Interviewer: What surface of the target does the binder cover?

Designer: A patch of helices and loops where hydrophobic side chains lie beside charged ones. The target is an antitoxin Xre/MbcA/ParS-like toxin-binding domain-containing protein from Luteibacter yeojuensis, or possibly one domain of it, and the binder is a nanobody. Every structure and binding effect here is predicted by computation, not measured at the bench.

Interviewer: The target sequence is: MDMLAVLDQASRIDPDRGRVYRWYADDPIAGLGDRTAADLVRAGETSRLLALLREIEAAERSARHVRGK

The starting nanobody is: QVQLQESGGGLVQAGDSLRLSCTTSGSLISYYVVGWFRQAPGEEREFGASISSGGSTDYADSVKGRFTISRDNAKNTVYLQMNSLKAEDTAVYYCAAGAFPSRLRSGVYAYWGQGTQVTVSS

Predicted complex (target, then binder):
Amino acid sequence: MDMLAVLDQASRIDPDRGRVYRWYADDPIAGLGDRTAADLVRAGETSRLLALLREIEAAERSARHVRGK
Amino acid sequence: QVQLQESGGGLVQAGDSLRLSCTTSGSLISYYVVGWFRQAPGEEREFGASISSGGSTDYADSVKGRFTISRDNAKNTVYLQMNSLKAEDTAVYYCAAGAFPSRLRSGVYAYWGQGTQVTVSS
């Protein structure tokens, strides 16, 4: 459930399901102590990760609006 | 917001090396994938290399083994070390950043620099 919530939120930023899953499992996040998304979920930090993803989505939505297609 | 500025471009001879820099800013940069694209005259912009916030790298086949992307988080800078340059490497090189779930090769990139010219003469 927590994994699916994170994957769903991340997919709003990048709709490619394979990249999103690989990011979740394999990509350390420097701003969060070099932990993967999976590490954060296992540590009980799912809500914190979801909040960050929403902040990123909002920032990118604003930037996409001005950069064109 | 993330701001990007490229530097280090110039005119070099085939076989030379050149290092490009992309200075990054903004509150979210430590969560972003940063990379380099290039566009030769009359061609579409193409992927060169990318580095995730955690240091994972990806390279286009045309530059693999010759180019090295690296990241210095203390200086908020991403570097592209270009070795064994060829005339076909002549292009405007753009630094780009996207959300950390995205890989620069295939993802949607929210932020772009203005570009720096690299010219490799025979």

Numbering runs sequentially along each chain, with no antibody scheme. Each design is compared with the template, the best design so far. What does G54Q do in CDR2?

Designer: It is predicted to bind worse. In the template, binder G54 makes a backbone-to-backbone hydrogen bond with target P28. Glutamine may be too long to sit against that loop, but the design has no reliable pose to confirm it.

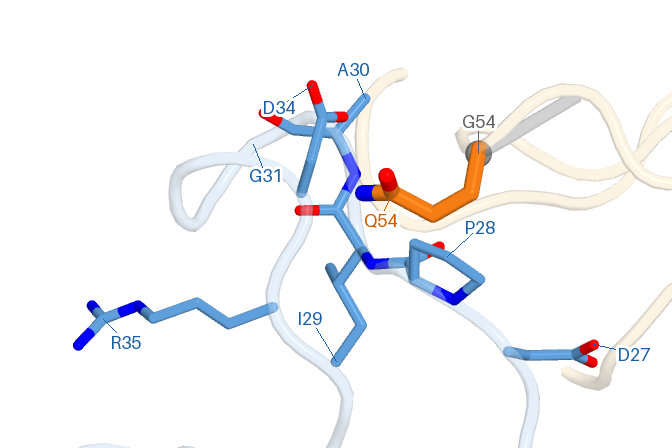
G54Q laid onto the template's pose near target P28, A30 and D34, with the old side chain gray, the new one orange and target residues blue. These views use one predicted model apiece and draw its polar contacts as dashes; some don't hold up in repeat predictions, and the text doesn't count them.

Interviewer: What about L28Y/Y32D/G54Y, across CDR1 and CDR2?

Designer: The combination is computed to be unfavorable. Binder L28 normally rests against target E55 and I56, and binder Y32 against target I56 and E60. Aspartate could be repelled by E60, and either new tyrosine could crowd the interface. The pose is uncertain, and no single edit can be blamed.

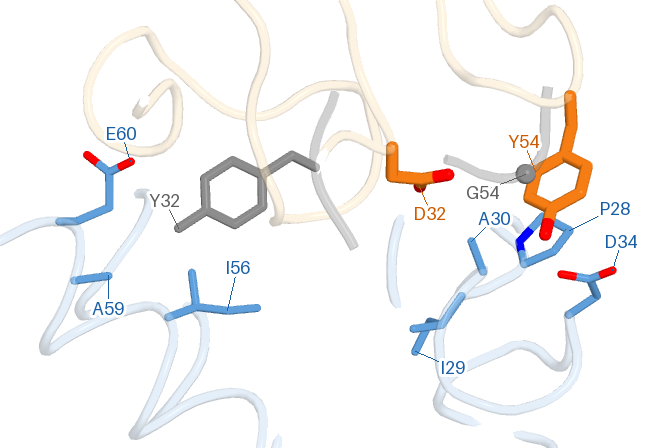
Y32D and G54Y with target P28, A30, I56 and E60.

Interviewer: And Y32L alone?

Designer: Predicted binding is essentially unchanged, so the template stays. Leucine might replace the tyrosine ring as a hydrophobic partner for target I56, though its placement is too uncertain to tell.

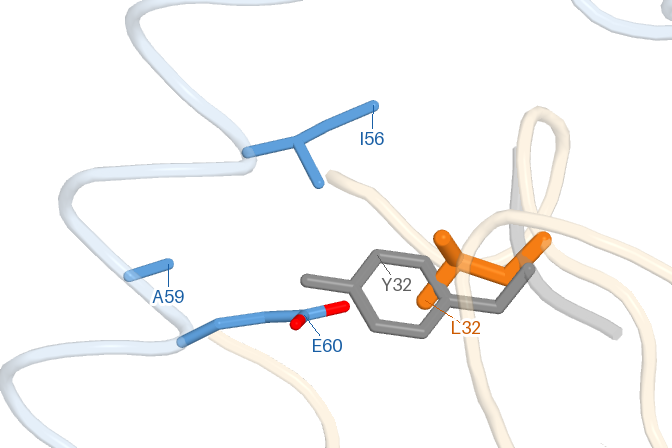
Y32L with target I56, A59 and E60.

Interviewer: How does Y32R/F100Y/S102R fare?

Designer: It is a poorer predicted binder. In CDR3, binder F100 lies against target W23 and L53, while binder S102 has no lasting contact. A hydroxyl may suit that hydrophobic site badly, and arginine at 32 gives up the ring beside target I56. With several edits and no dependable pose, both are conjectures.

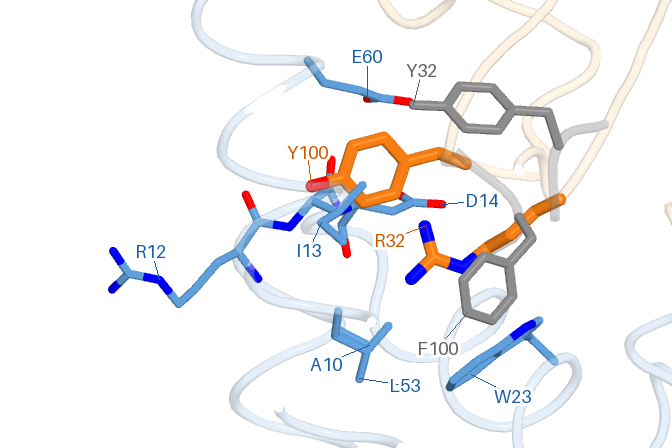
F100Y and Y32R laid onto the template's pose near target W23, L53 and E60.

Interviewer: What happens with L28N?

Designer: The design is predicted to bind more weakly. A polar amide replaces the binder leucine beside target E55 and I56, and may be a poor neighbor for the isoleucine. The new contacts cannot be placed with confidence.

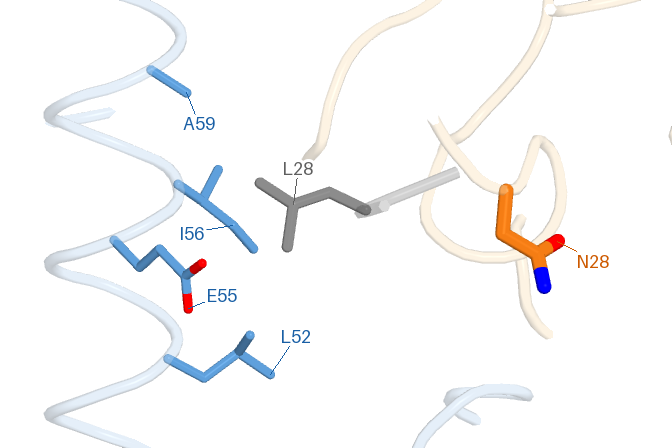
L28N laid onto the template's pose near target E55 and I56.

Interviewer: Take S102H/R103S, in CDR3.

Designer: This is predicted to bind far better, and it becomes the template. Neither old residue holds a steady contact. Now binder H102 lies against target R19 and R22, and binder S103 hydrogen-bonds to target D14. Histidine offers the arginines a flat, mostly uncharged ring, while serine offers the carboxylate a hydroxyl.

Binder P101 also gains target D27, and binder Y109 gains target D14 and P15, although binder Y32 and A110 lose their packing with target E60. CDR3 seems to settle differently, and this design cannot divide the credit between the edits.

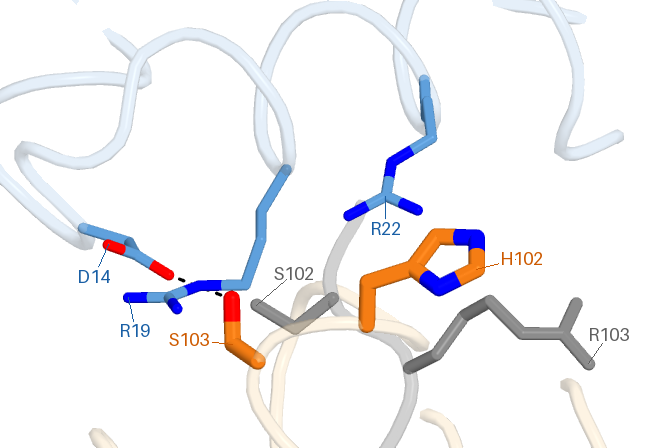
S102H/R103S with target D14, R19 and R22, the old binder laid onto the new pose.

Interviewer: What does H102S/Y109N do from there?

Designer: It is predicted to bind worse. Binder S102 only grazes target R19, R22 and D27. Binder N109 gives up tyrosine's contact with target P15, but hydrogen-bonds to target D14, R64 and the backbone of I13. Those bonds apparently fail to repay the lost ring contacts, though either edit could carry the cost.

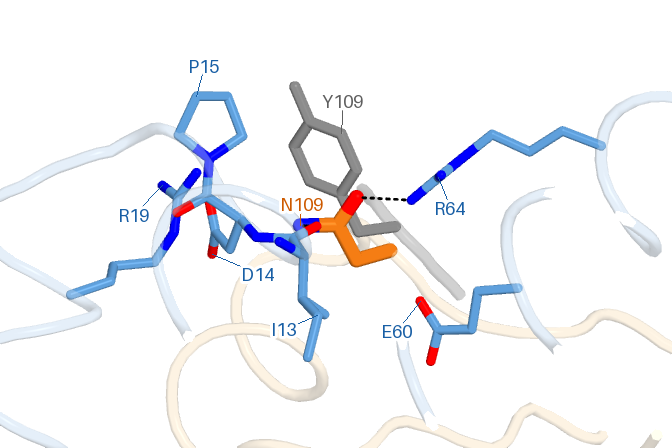
Y109N with target I13, D14, P15 and R64.

Interviewer: And G54S?

Designer: That edit is computed to be favorable and is carried forward. In this template, binder G54 only brushes target P28, A30 and D34. Serine nestles against P28 and hydrogen-bonds to its backbone. A short polar side chain may fit where the longer glutamine seemed not to, although that was on an earlier template. Elsewhere, binder S30 gains a backbone bond with target G31 and binder Y32 regains target E60, while binder Y109 leaves target D14 and P15.

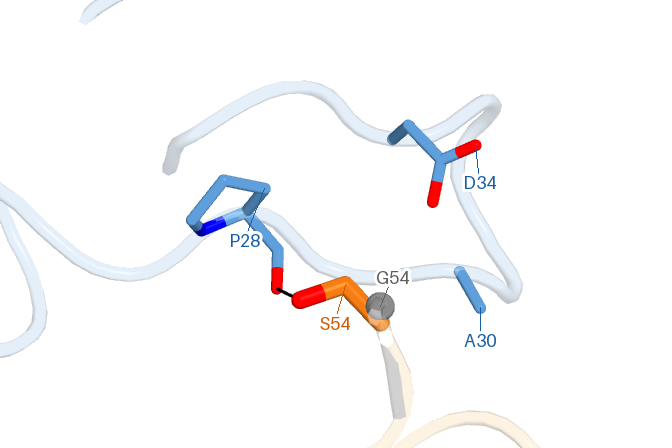
G54S with target P28, A30 and D34.

Interviewer: What about A99D in CDR3?

Designer: It is a much poorer predicted binder. Binder A99 makes glancing contact with target I13, W23, I56 and E60. A carboxylate among hydrophobic groups and beside a glutamate is probably costly, though no trustworthy pose emerges.

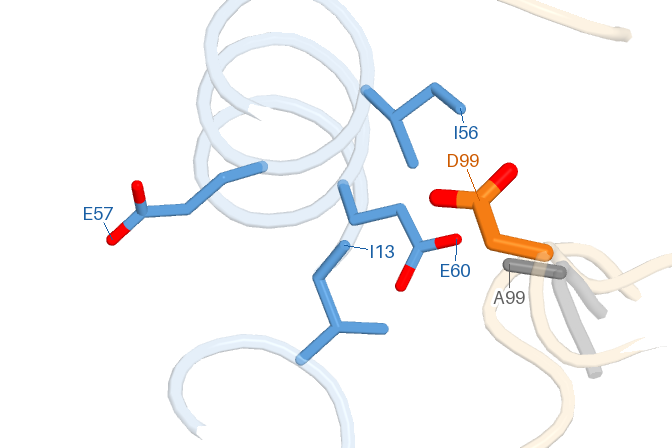
A99D laid onto the template's pose near target I13, I56 and E60.

Interviewer: How does S103D compare?

Designer: Predicted binding is far weaker. Binder S103 touches and hydrogen-bonds to target D14, and aspartate would replace that donor with a like charge. Repulsion is a reasonable inference, but the pose is unresolved.

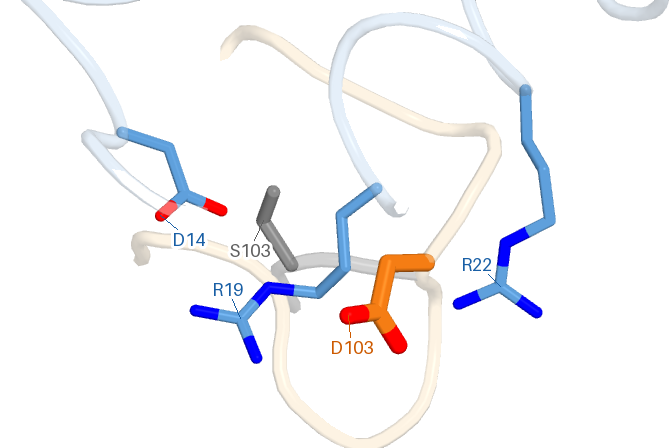
S103D laid onto the template's pose near target D14, R19 and R22.

Interviewer: What does A110K do, further along CDR3?

Designer: It is computed to be strongly unfavorable. Binder A110 sits against target E60. Lysine could in principle pair with that glutamate, but there may be too little room where an alanine fits. No dependable pose is available to check.

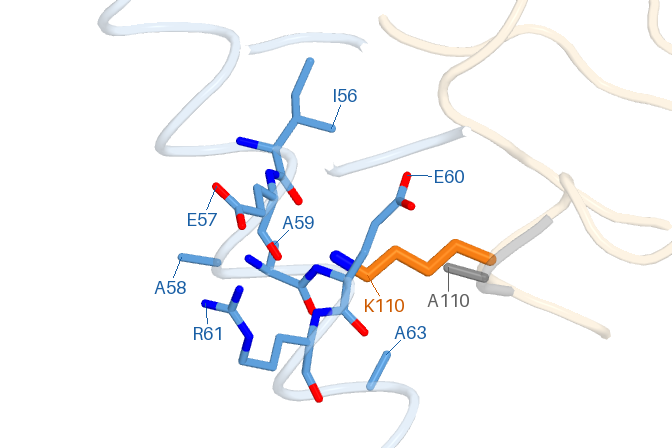
A110K laid onto the template's pose near target A59, E60 and A63.

Interviewer: And S103R, which restores the starting residue?

Designer: The design is predicted to bind much more weakly. Binder R103 still touches target D14 and forms a salt bridge with target E60, but serine's hydrogen bond is gone. Binder S53 also loses its bond to the backbone of target A30, binder F100 loses target V20, and binder S106 loses target R19. The long side chain seems to unsettle the interface. With both charges faring badly, this position appears to suit a small neutral donor.

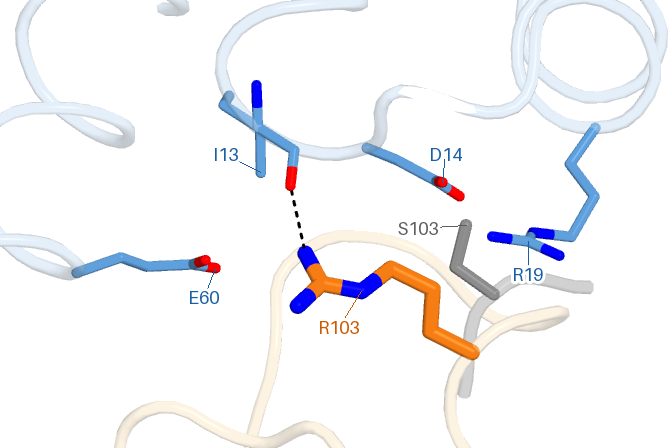
S103R with target D14, R19 and E60.

Interviewer: What happens with F100K?

Designer: It is predicted to bind far worse. By now binder F100 occupies a largely hydrophobic pocket formed by target A10, I13, D14, V20, W23 and L53. Lysine removes the ring and would probably bury a charge, although its position is uncertain.

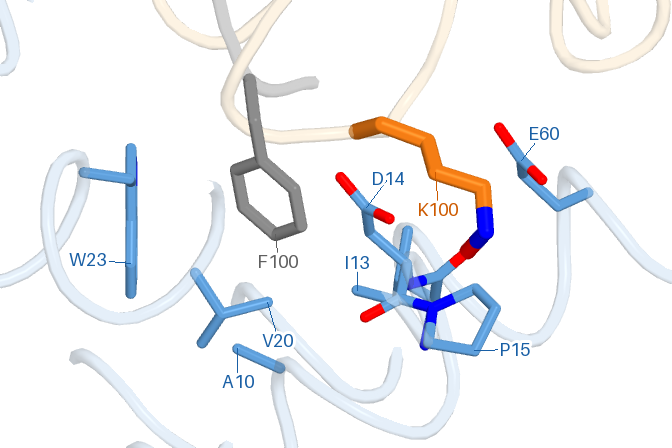
F100K with target A10, I13, D14, V20 and W23.

Interviewer: And F100L/Y111F, both in CDR3?

Designer: The pair is computed to be highly unfavorable. Binder L100 keeps target A10, I13, D14 and W23 but no longer reaches V20 or L53. Binder F111 stays against target E60 and A63, without tyrosine's hydrogen bond to the backbone of target A59. Binder Y31, S54 and P101 lose packing too. An underfilled pocket, the missing hydroxyl or both could be responsible.

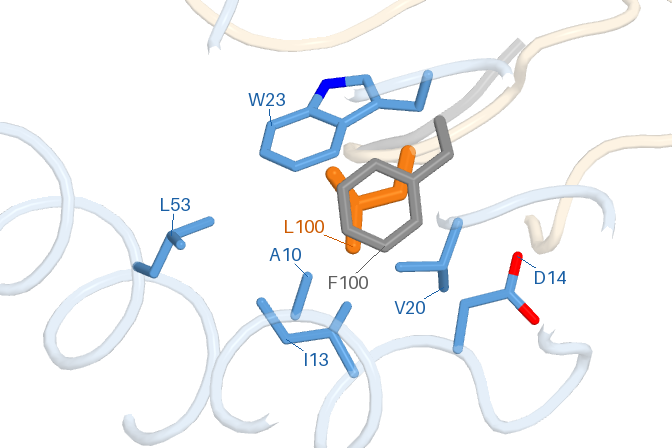
F100L with target A10, I13, V20, W23 and L53.

Interviewer: Back in CDR1, what does L28G do?

Designer: It gives a better predicted binder, which becomes the template. Glycine gives up the contacts with target E55 and I56, and binder Y32 loses its hold on target E60. Meanwhile binder S30 gains target A30, binder A99 gains target I56, and binder V108 gains target I13. The contacts don't clearly explain the gain, though glycine may let the loop relax. The earlier setback with asparagine may therefore reflect more than the loss of leucine.

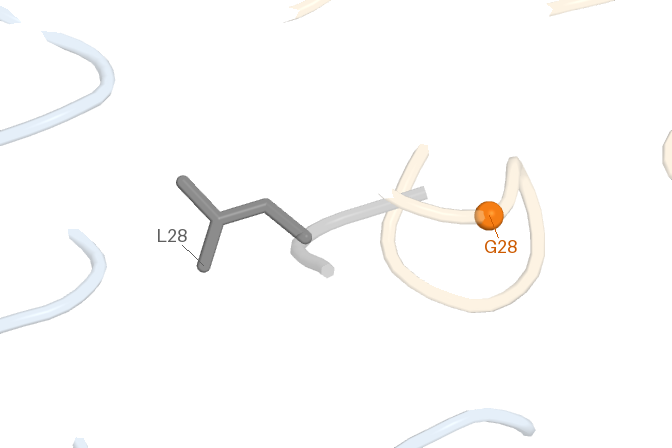
L28G, with the old binder laid onto the new pose and no target residue near enough to draw.

Interviewer: How about Y32L/S54Y/A110Y?

Designer: That design is predicted to bind much worse. In the template, binder Y32 touches target I56, binder S54 touches target P28, and binder A110 touches target A59 and E60. Y32L alone was neutral on an earlier template, so suspicion falls on the bulky rings replacing small residues. The uncertain pose and combined edits leave that unproven.

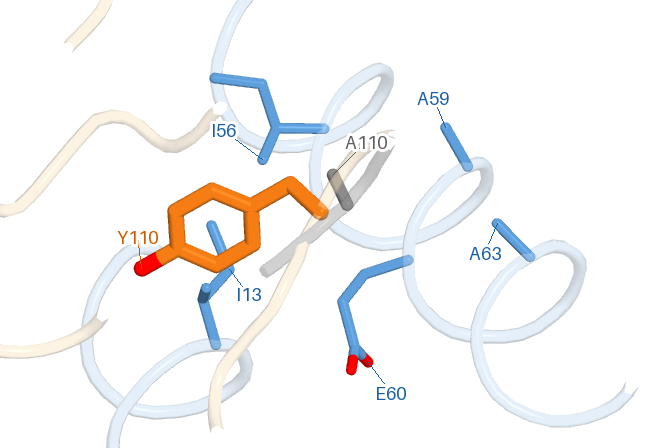
A110Y with target A59, E60 and A63.

Interviewer: And G28L/V33A/Y109S?

Designer: It is predicted to bind more tightly and takes over as the template. Binder L28 returns to target E55 and I56, while binder position 33 has no steady contact before or after. Binder S109 only skims target R64, giving up tyrosine's contacts with target A63 and R67. Binder Y31 regains target I29, and hydrogen bonds return from binder Y32 to target E60 and from binder S54 to the backbone of target P28. Since removing L28 helped just before, its value may depend on the other edits, none of which is isolated here.

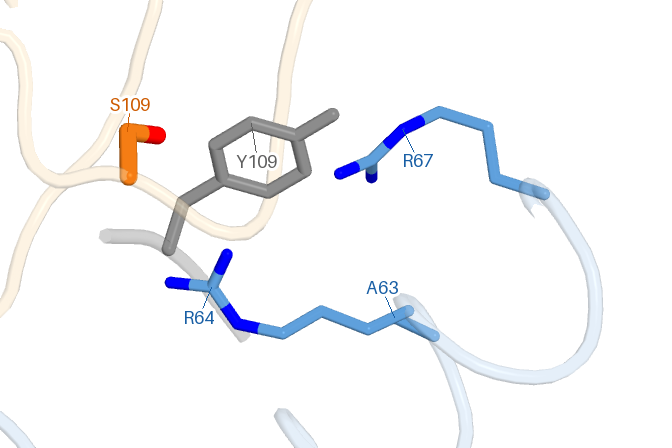
Y109S with target A63, R64 and R67.

Interviewer: Which design is best overall?

Designer: That last one, which carries V33A/G54S/S102H/R103S/Y109S relative to the start. It is predicted to bind far better than the starting nanobody, and its interface is modelled with confidence.

Its sequence is: QVQLQESGGGLVQAGDSLRLSCTTSGSLISYYAVGWFRQAPGEEREFGASISSSGSTDYADSVKGRFTISRDNAKNTVYLQMNSLKAEDTAVYYCAAGAFPHSLRSGVSAYWGQGTQVTVSS

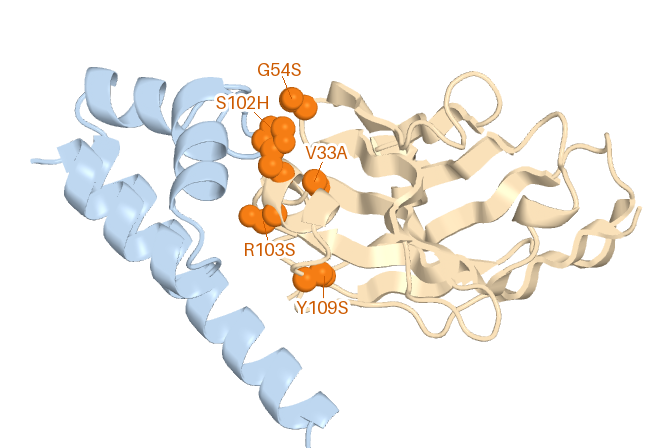
The final complex, with the target pale blue, the binder pale orange and side chains that differ from the start as orange spheres.

Interviewer: So what does this target want from a binder?

Designer: The predictions favor a CDR3 with phenylalanine at 100, filling the pocket around target V20, W23 and L53. Beside it they favor serine at 103, bonding to target D14, together with histidine at 102 against target R19 and R22, though histidine's share is never isolated. Alanine suits binder positions 99 and 110, near target I56 and E60, and binder Y111 lies against target E60 and A63.

The target loop from P28 to L32 takes backbone hydrogen bonds from binder S30, S53 and S54, plus packing from binder Y31. A small polar residue is favored at binder position 54. Binder Y32 joins target I56 and E60, though leucine looked neutral there early on, and binder position 28 accepts leucine or glycine depending on context.

The predictions argue against asparagine at binder position 28, long or bulky side chains at 54 and 110, aspartate at 99, lysine at 100, and either charge at 103. Even on this charged surface, they favor close-fitting neutral side chains over added charges.